# Reading a nanobody's interface with a Bacillus YolD-like protein

The target was a YolD-like protein from Bacillus: MNNTGVPKMKGRGMVKWQPFASMPEQFAGIKQIVEEHTKIPRPILTQDAKEEIERELLESMKLQKTIMISYYQNGQILHETVVTKVIARQTRMVFFQDLFGFTLRLKFDDIVSVD

The starting binder was a nanobody (VHH): EVQLVESGGGLVQAGGSLRLSCAASGFTVSDAAMGWYRQAPGKQRVVVASIKSSGSTYYPDSVKGRFTISRDNAKNTVYLQMNSLKPEDTAVYYCAKLSFRGNSKGLHWGQGTQVTVSS

Computed backbone of the complex, before any changes:
Amino acid sequence: MNNTGVPKMKGRGMVKWQPFASMPEQFAGIKQIVEEHTKIPRPILTQDAKEEIERELLESMKLQKTIMISYYQNGQILHETVVTKVIARQTRMVFFQDLFGFTLRLKFDDIVSVD
Amino acid sequence: EVQLVESGGGLVQAGGSLRLSCAASGFTVSDAAMGWYRQAPGKQRVVVASIKSSGSTYYPDSVKGRFTISRDNAKNTVYLQMNSLKPEDTAVYYCAKLSFRGNSKGLHWGQGTQVTVSS
């Protein structure tokens, strides 16, 4: 028997999207408009920042340490908890395992920070 | 409000089977990425099965071939079929939903259900 009154959250904080069923015809349109108006240009990182990011990714891979990354995608900075699985230097790609075990593949240059 | 209610846990002999259920409300399970995590005493919570909205699944090697995640969209319920259970599978099992807070991804959890596998 489960606790019926209190939802639980673990890991990274969650933002509750309005349920699609509650505003189906307006929700998709509102989200799209907001995303276009909040798009930002790609952040420019210093060489020192890039070196720190690489160091953190290598440590995560070596120790299988969970890290929080911030990365640039579609005009937004996204945040996700991951473990670094492969750093593919020839293609400058980094492969992560996400919270559900699926592969997240990012260009190294899209990673903005490691927290 | 997202709610996840796990059931189906209990005591089972090694080699046995159990099916866990996760009744979901506040969202449609087929539109979400869903999963099962487990936490053994003194250990971190780890994923043991997940399913994307597309139907793609993931299992870590420790349970692959023994555990199967599935959905019943009519009942808005996610299942974990656990076969060939071992004592090391003893843990609290949690249903999880991928959720977003602004630009941050995280998980919404249920309360968990205890699974105990005796040898």

Every structure and effect described here came from prediction, not measurement. Residues are numbered sequentially along each chain, rather than by an antibody scheme.

The site consisted of target strands carrying Ile77 to Glu80, Gln97, Gly101 and Phe102, together with a hydrophobic loop at Leu99 and Phe100. In the starting model, binder Ala33, Tyr37, Val47, Ser50, Ala96 and Leu107 surrounded target Phe100. The binder's CDR2 lay against target Phe102, while its CDR3 ran alongside the strand bearing target His79. Each mutant was made from, and compared with, the best design so far, called the template.

## 1. Ser56Arg

Binder Ser56, in CDR2, only grazed target Phe102. For the Ser56Arg mutant, predicted binding was about the same, and the starting design remained the template. The arginine lay against Phe102 and the binder shifted its position. A long side chain can cover an aromatic ring, but the cost of ordering it may have cancelled any gain.

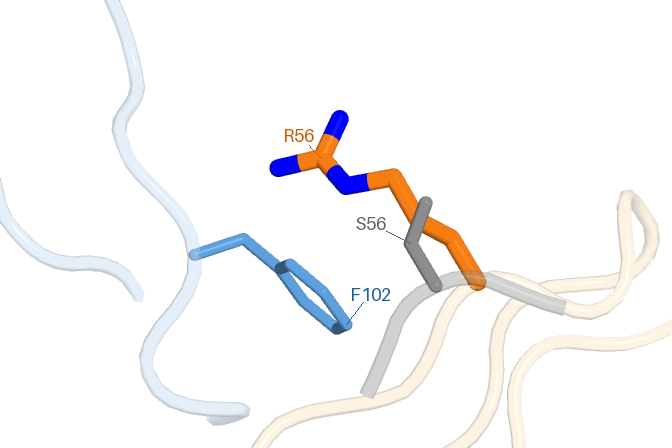
Ser56Arg beside target Phe102, with the old side chain in gray, the new one in orange and the target in blue. The close-ups each come from a single predicted structure, whose polar contacts are dashed; the discussion ignores those that don't recur across predictions.

## 2. Gly26Ser

Binder Gly26, in CDR1, had no lasting contact with the target. With Gly26Ser introduced, the computed affinity rose, and this mutant became the template. The serine made no steady contact either, although the pose changed. Serine restricts the backbone more than glycine does and may have steadied CDR1, but the contacts themselves did not explain the gain.

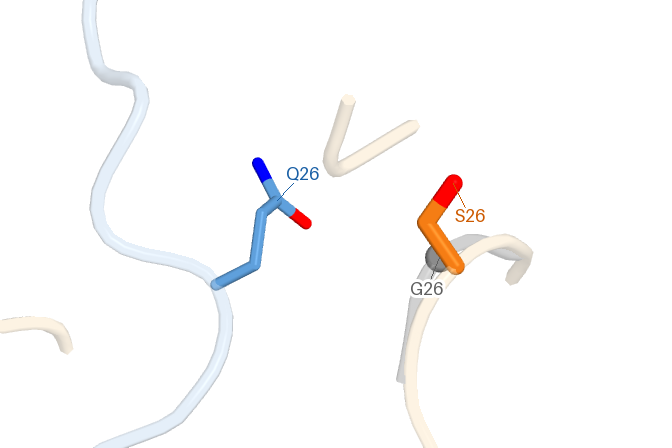
Gly26Ser and target Gln26, with the old binder laid onto the new pose.

## 3. Lys52Leu

Binder Lys52, in CDR2, rested against target Phe102. The Lys52Leu mutant showed far poorer predicted binding and was set aside. The binder could no longer be placed reliably on the target. Lysine can lay its flexible methylene chain along a ring while keeping its charge in water, an arrangement that the shorter, branched leucine probably could not reproduce.

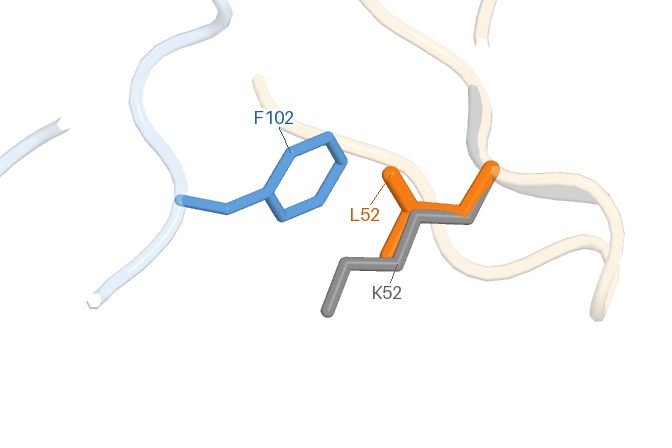
Lys52Leu near target Phe102, with the mutant laid onto the template's pose.

## 4. Leu107Phe

Binder Leu107, in CDR3, touched both Leu99 and Phe100 of the target loop. In the presence of Leu107Phe, modelled binding appeared greatly diminished, so the leucine stayed. No dependable arrangement of the complex emerged. Since both residues are hydrophobic, the likely problem was shape, with a broad, rigid ring occupying a space that suited leucine.

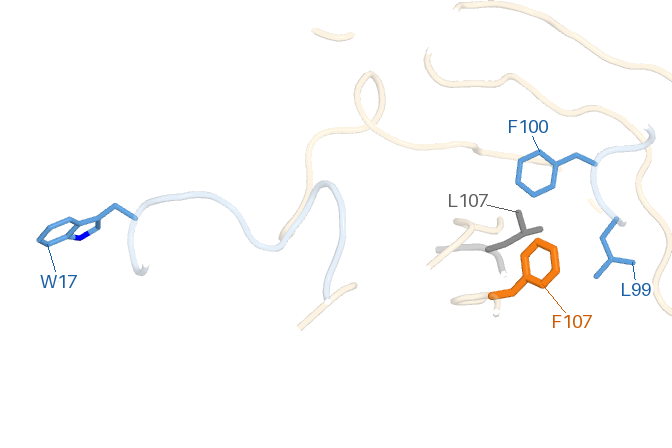
Leu107Phe with target Trp17, Leu99 and Phe100.

## 5. Ser56Arg

In the template carrying Gly26Ser, binder Ser56 still only brushed target Phe102. Against this template, Ser56Arg was predicted to leave binding essentially unchanged, and it was not kept. The arginine again settled against Phe102 as the pose moved, suggesting that fuller contact from this position was worth little.

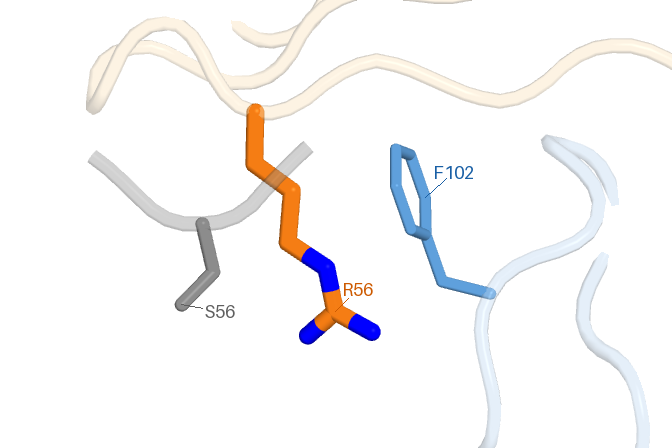
Ser56Arg next to target Phe102.

## 6. Gly35Pro

Binder Gly35, at the end of CDR1, lay just within reach of target Phe100. For the Gly35Pro mutant, the predicted interface was far weaker, and the template stood. The binder's placement became uncertain. Proline adds bulk where glycine leaves room, so it may have crowded the target ring. It also lacks the backbone amide hydrogen used in strand pairing.

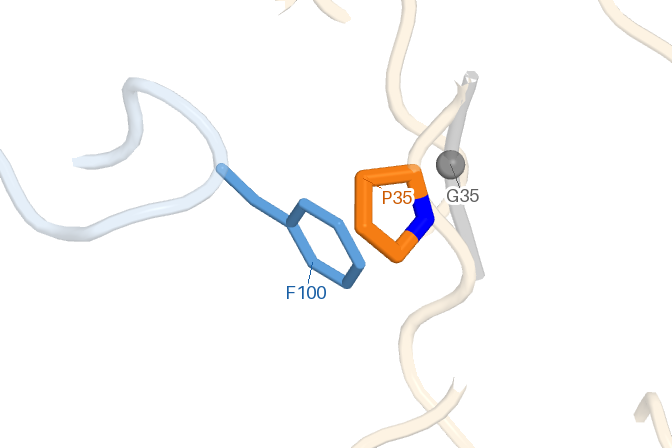
Gly35Pro near target Phe100, with the mutant superposed on the template's pose.

## 7. Met34Trp

Binder Met34, in CDR1, made only glancing contact with target Phe100. With Met34Trp introduced, the predicted affinity fell sharply, and the mutation was dropped. There was no trustworthy pose to inspect. This side chain usually points into a nanobody's core, so changing its fit probably disturbed the surface that received Phe100.

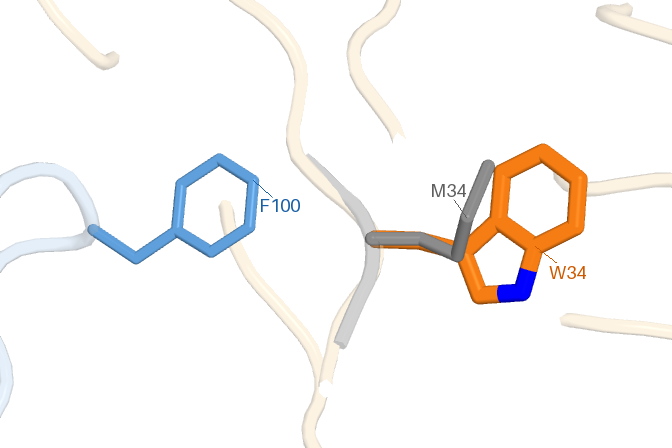
Met34Trp near target Phe100, with the mutant laid onto the template's pose.

## 8. Leu98Trp

Binder Leu98, in CDR3, lightly touched target Phe100. The Leu98Trp mutant showed much poorer computed binding and was not carried forward. The complex had no well-defined geometry. A light contact need not imply spare room, and the large indole may have obstructed the target loop or displaced CDR3.

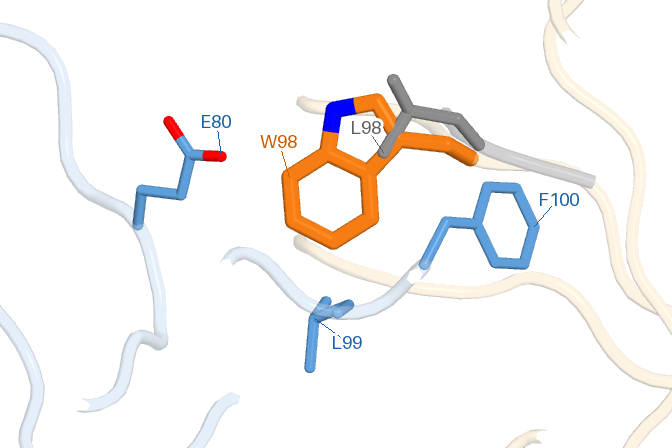
Leu98Trp with target Glu80, Leu99 and Phe100, the mutant overlaid on the template's pose.

## 9. Met34Gly

This mutation removed the side chain of binder Met34, a residue that just skimmed target Phe100. In the presence of Met34Gly, predicted binding appeared severely reduced, and methionine was retained. Again the binder found no convincing position. With both tryptophan and glycine disfavored, the likeliest reading was that methionine's size supported the local fold.

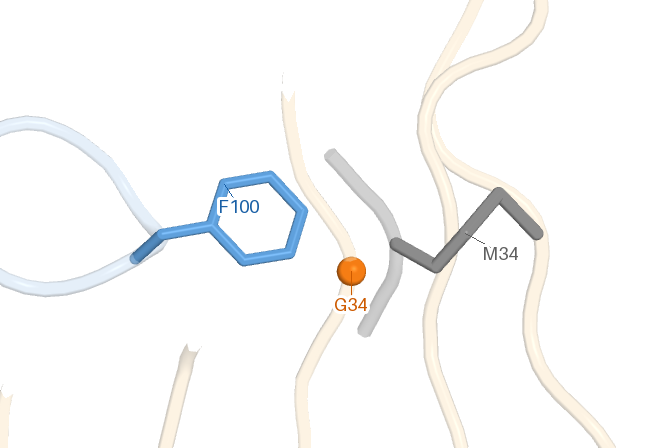
Met34Gly with target Phe100.

## 10. Gly106Glu

Binder Gly106, in CDR3, made marginal contact with target Trp17 and Leu99. Against the template, Gly106Glu was predicted to give a better binder, and it joined Gly26Ser in the new template. The pose shifted, yet the glutamate had no steady partner on the target. It may have favored a useful CDR3 conformation, though no direct contact accounted for the result.

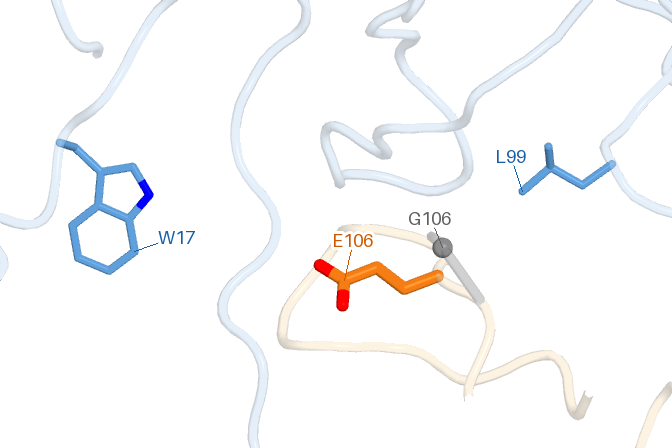
Gly106Glu with target Trp17 and Leu99.

## 11. Ser56Arg

In the Gly26Ser/Gly106Glu template, binder Ser56 remained at the fringe of target Phe102. For the Ser56Arg mutant, the modelled interface was about as strong as before, so serine stayed. Arginine once more leaned on the ring. The same result in three backgrounds suggested that this position had room for a long side chain but little need of one.

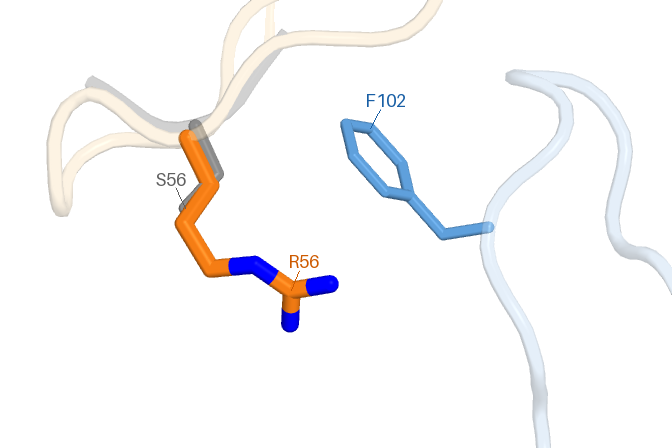
Ser56Arg alongside target Phe102.

## 12. Leu107Trp

Binder Leu107 still sat against target Leu99 and Phe100. With Leu107Trp introduced, the expected affinity dropped steeply, and the template was unchanged. As with phenylalanine, no reliable complex was obtained. The two aromatic replacements together pointed to a closely fitted space beside the target loop.

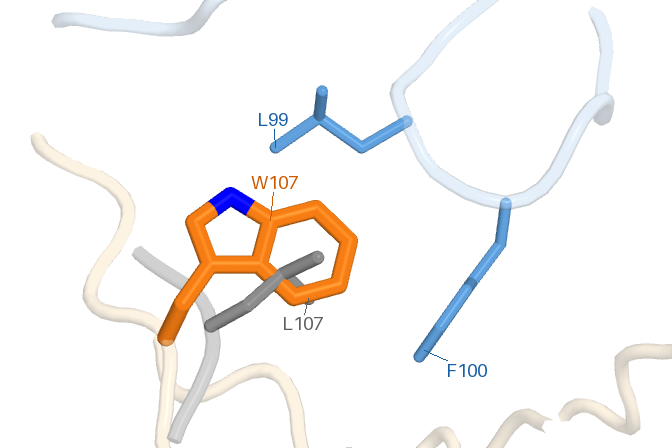
Leu107Trp with target Leu99 and Phe100, the mutant laid onto the template's pose.

## 13. Asn103Leu

Binder Asn103, in CDR3, hydrogen-bonded to the backbone of target Ile77, touched Leu78 and shared a main-chain hydrogen bond with His79. The Asn103Leu mutant showed roughly unchanged predicted binding and was not adopted.

Leucine lost the bond to Ile77, kept the Leu78 contact and the His79 bond, and reached target His37 and Gln76. In the shifted pose, the binder's own Phe100 met target Ile33, and binder Lys105 met target Ile30. The added packing may have offset the lost hydrogen bond, while the main-chain pairing did not require asparagine.

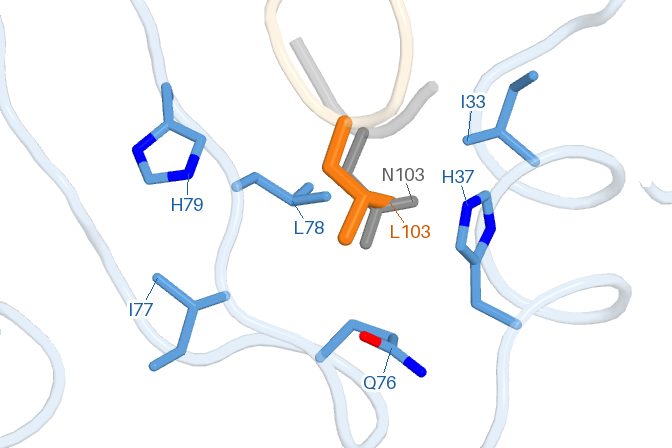
Asn103Leu with target Ile33, His37 and Gln76 to His79, the old binder laid onto the new pose.

## 14. Ala96Leu

Binder Ala96, at the base of CDR3, lay against target Phe100. In the presence of Ala96Leu, computed binding appeared much weaker, so alanine was kept. The leucine still touched Phe100, but binder Tyr37 lost its packing against that residue and lay against target Leu99 instead. Binder Lys105 also lost its main-chain hydrogen bond to target His79. The extra bulk probably kept the target ring from seating properly, with effects reaching the strand pairing.

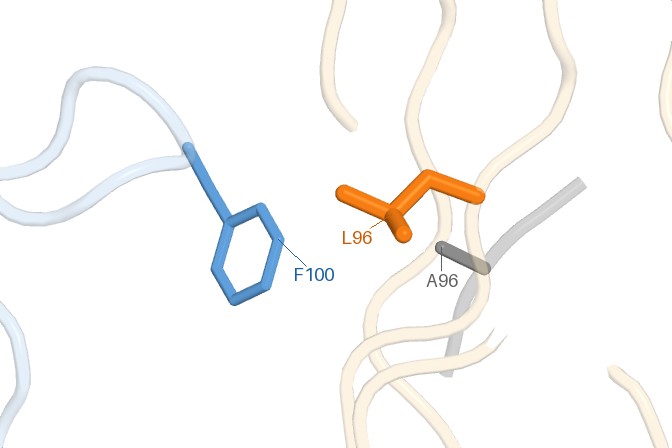
Ala96Leu with target Phe100.

## 15. Phe27Asn

Binder Phe27, in CDR1, made no persistent contact with the target. Against the template, Phe27Asn was predicted to make a far better binder, and the template became Gly26Ser/Phe27Asn/Gly106Glu.

The asparagine had no steady target contact either, but packing grew elsewhere. Binder Tyr58 met target Phe100, binder Leu98 met target Leu99, and binder Phe100 met target Leu78. The effect was presumably indirect: a smaller, polar residue in CDR1 may have let the neighboring loops settle more closely around the site.

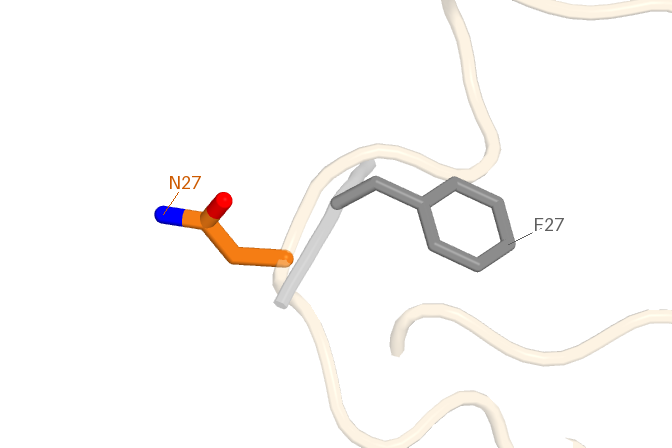
Phe27Asn, with no target residue close enough to be drawn.

## 16. Ser56Leu

Binder Ser56 continued to make only slight contact with target Phe102. For the Ser56Leu mutant, predicted binding hardly differed, and the template stayed as it was. Leucine rested on the ring, as arginine had. Neither a charged nor a hydrophobic extension helped, consistent with a permissive position at the rim of the interface.

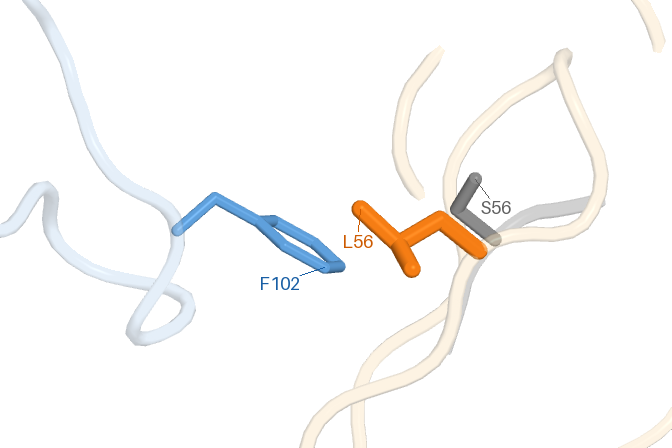
Ser56Leu beside target Phe102.

## 17. Gly35Ile

Binder Gly35 was still in faint contact with target Phe100. With Gly35Ile introduced, the modelled affinity fell a long way, and glycine was retained. The binder could not be positioned with any certainty. Unlike proline, isoleucine suits a strand well, so their shared result suggested that the space left by glycine was what mattered.

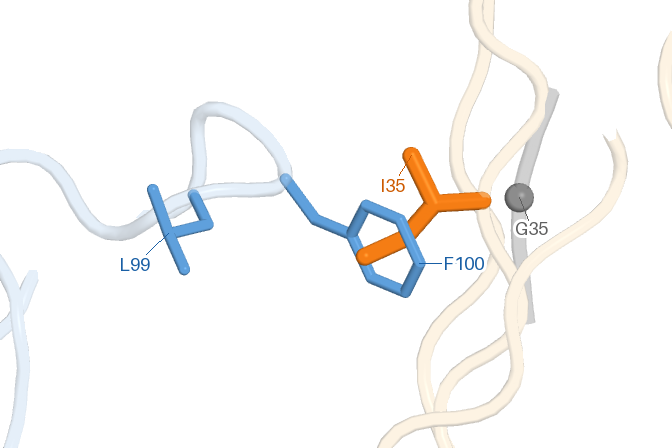
Gly35Ile with target Leu99 and Phe100, the mutant superposed on the template's pose.

## 18. Tyr58Gln

Binder Tyr58, in CDR2, lay across target Phe100, Gly101 and Phe102. The Tyr58Gln mutant showed far poorer predicted binding and was discarded. No credible pose remained. Glutamine can form hydrogen bonds, but it probably could not replace the broad, flat face that tyrosine offered to this stretch of the target.

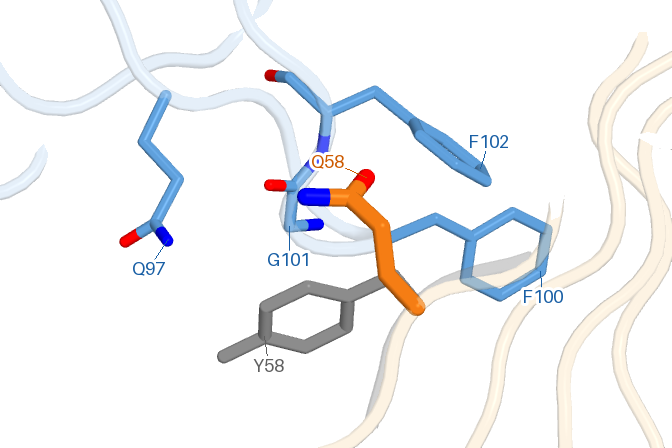
Tyr58Gln with target Gln97, Phe100, Gly101 and Phe102, the mutant laid onto the template's pose.

## The final design and what the target wants

The best design was Gly26Ser/Phe27Asn/Gly106Glu, with a confidently modelled interface and far better predicted binding than the start.

Its sequence was: EVQLVESGGGLVQAGGSLRLSCAASSNTVSDAAMGWYRQAPGKQRVVVASIKSSGSTYYPDSVKGRFTISRDNAKNTVYLQMNSLKPEDTAVYYCAKLSFRGNSKELHWGQGTQVTVSS

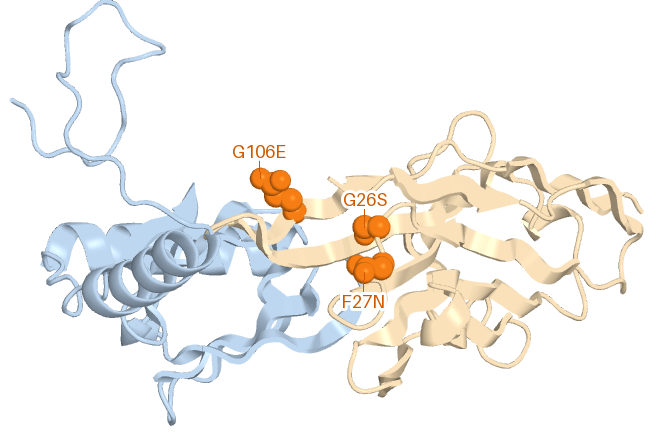
The whole final complex, with the target in pale blue, the binder in pale orange and the side chains that differ from the start as orange spheres.

The predictions favored a closely fitted pocket for target Phe100. Binder Ala33, Tyr37, Val47, Ser50, Tyr58, Ala96, Leu98 and Leu107 lined it, while Tyr37 and Ser50 also hydrogen-bonded to the backbone of target Leu99 and Phe100, respectively. Among the residues compared, the binder did best with glycine at 35, alanine at 96, leucine at 98 and 107, and methionine at 34 as likely support.

Around target Phe102, the predictions preferred the binder's aromatic Tyr58 and its long, flexible Lys52, whereas position 56 accepted serine, arginine or leucine. Along the target strand, binder residues 103 and 105 paired through their main chains with His79. Asparagine and leucine served about equally at 103, and Lys105, which was never varied, formed a salt bridge with target Glu80.

All three predicted gains came from polar residues without steady target contacts: binder Ser26, Asn27 and Glu106. The predictions therefore favored adjusting the loops around the interface while preserving its center. They disfavored adding bulk around target Phe100, greatly changing the size of binder residue 34, or giving up the lysine and tyrosine that held target Phe102.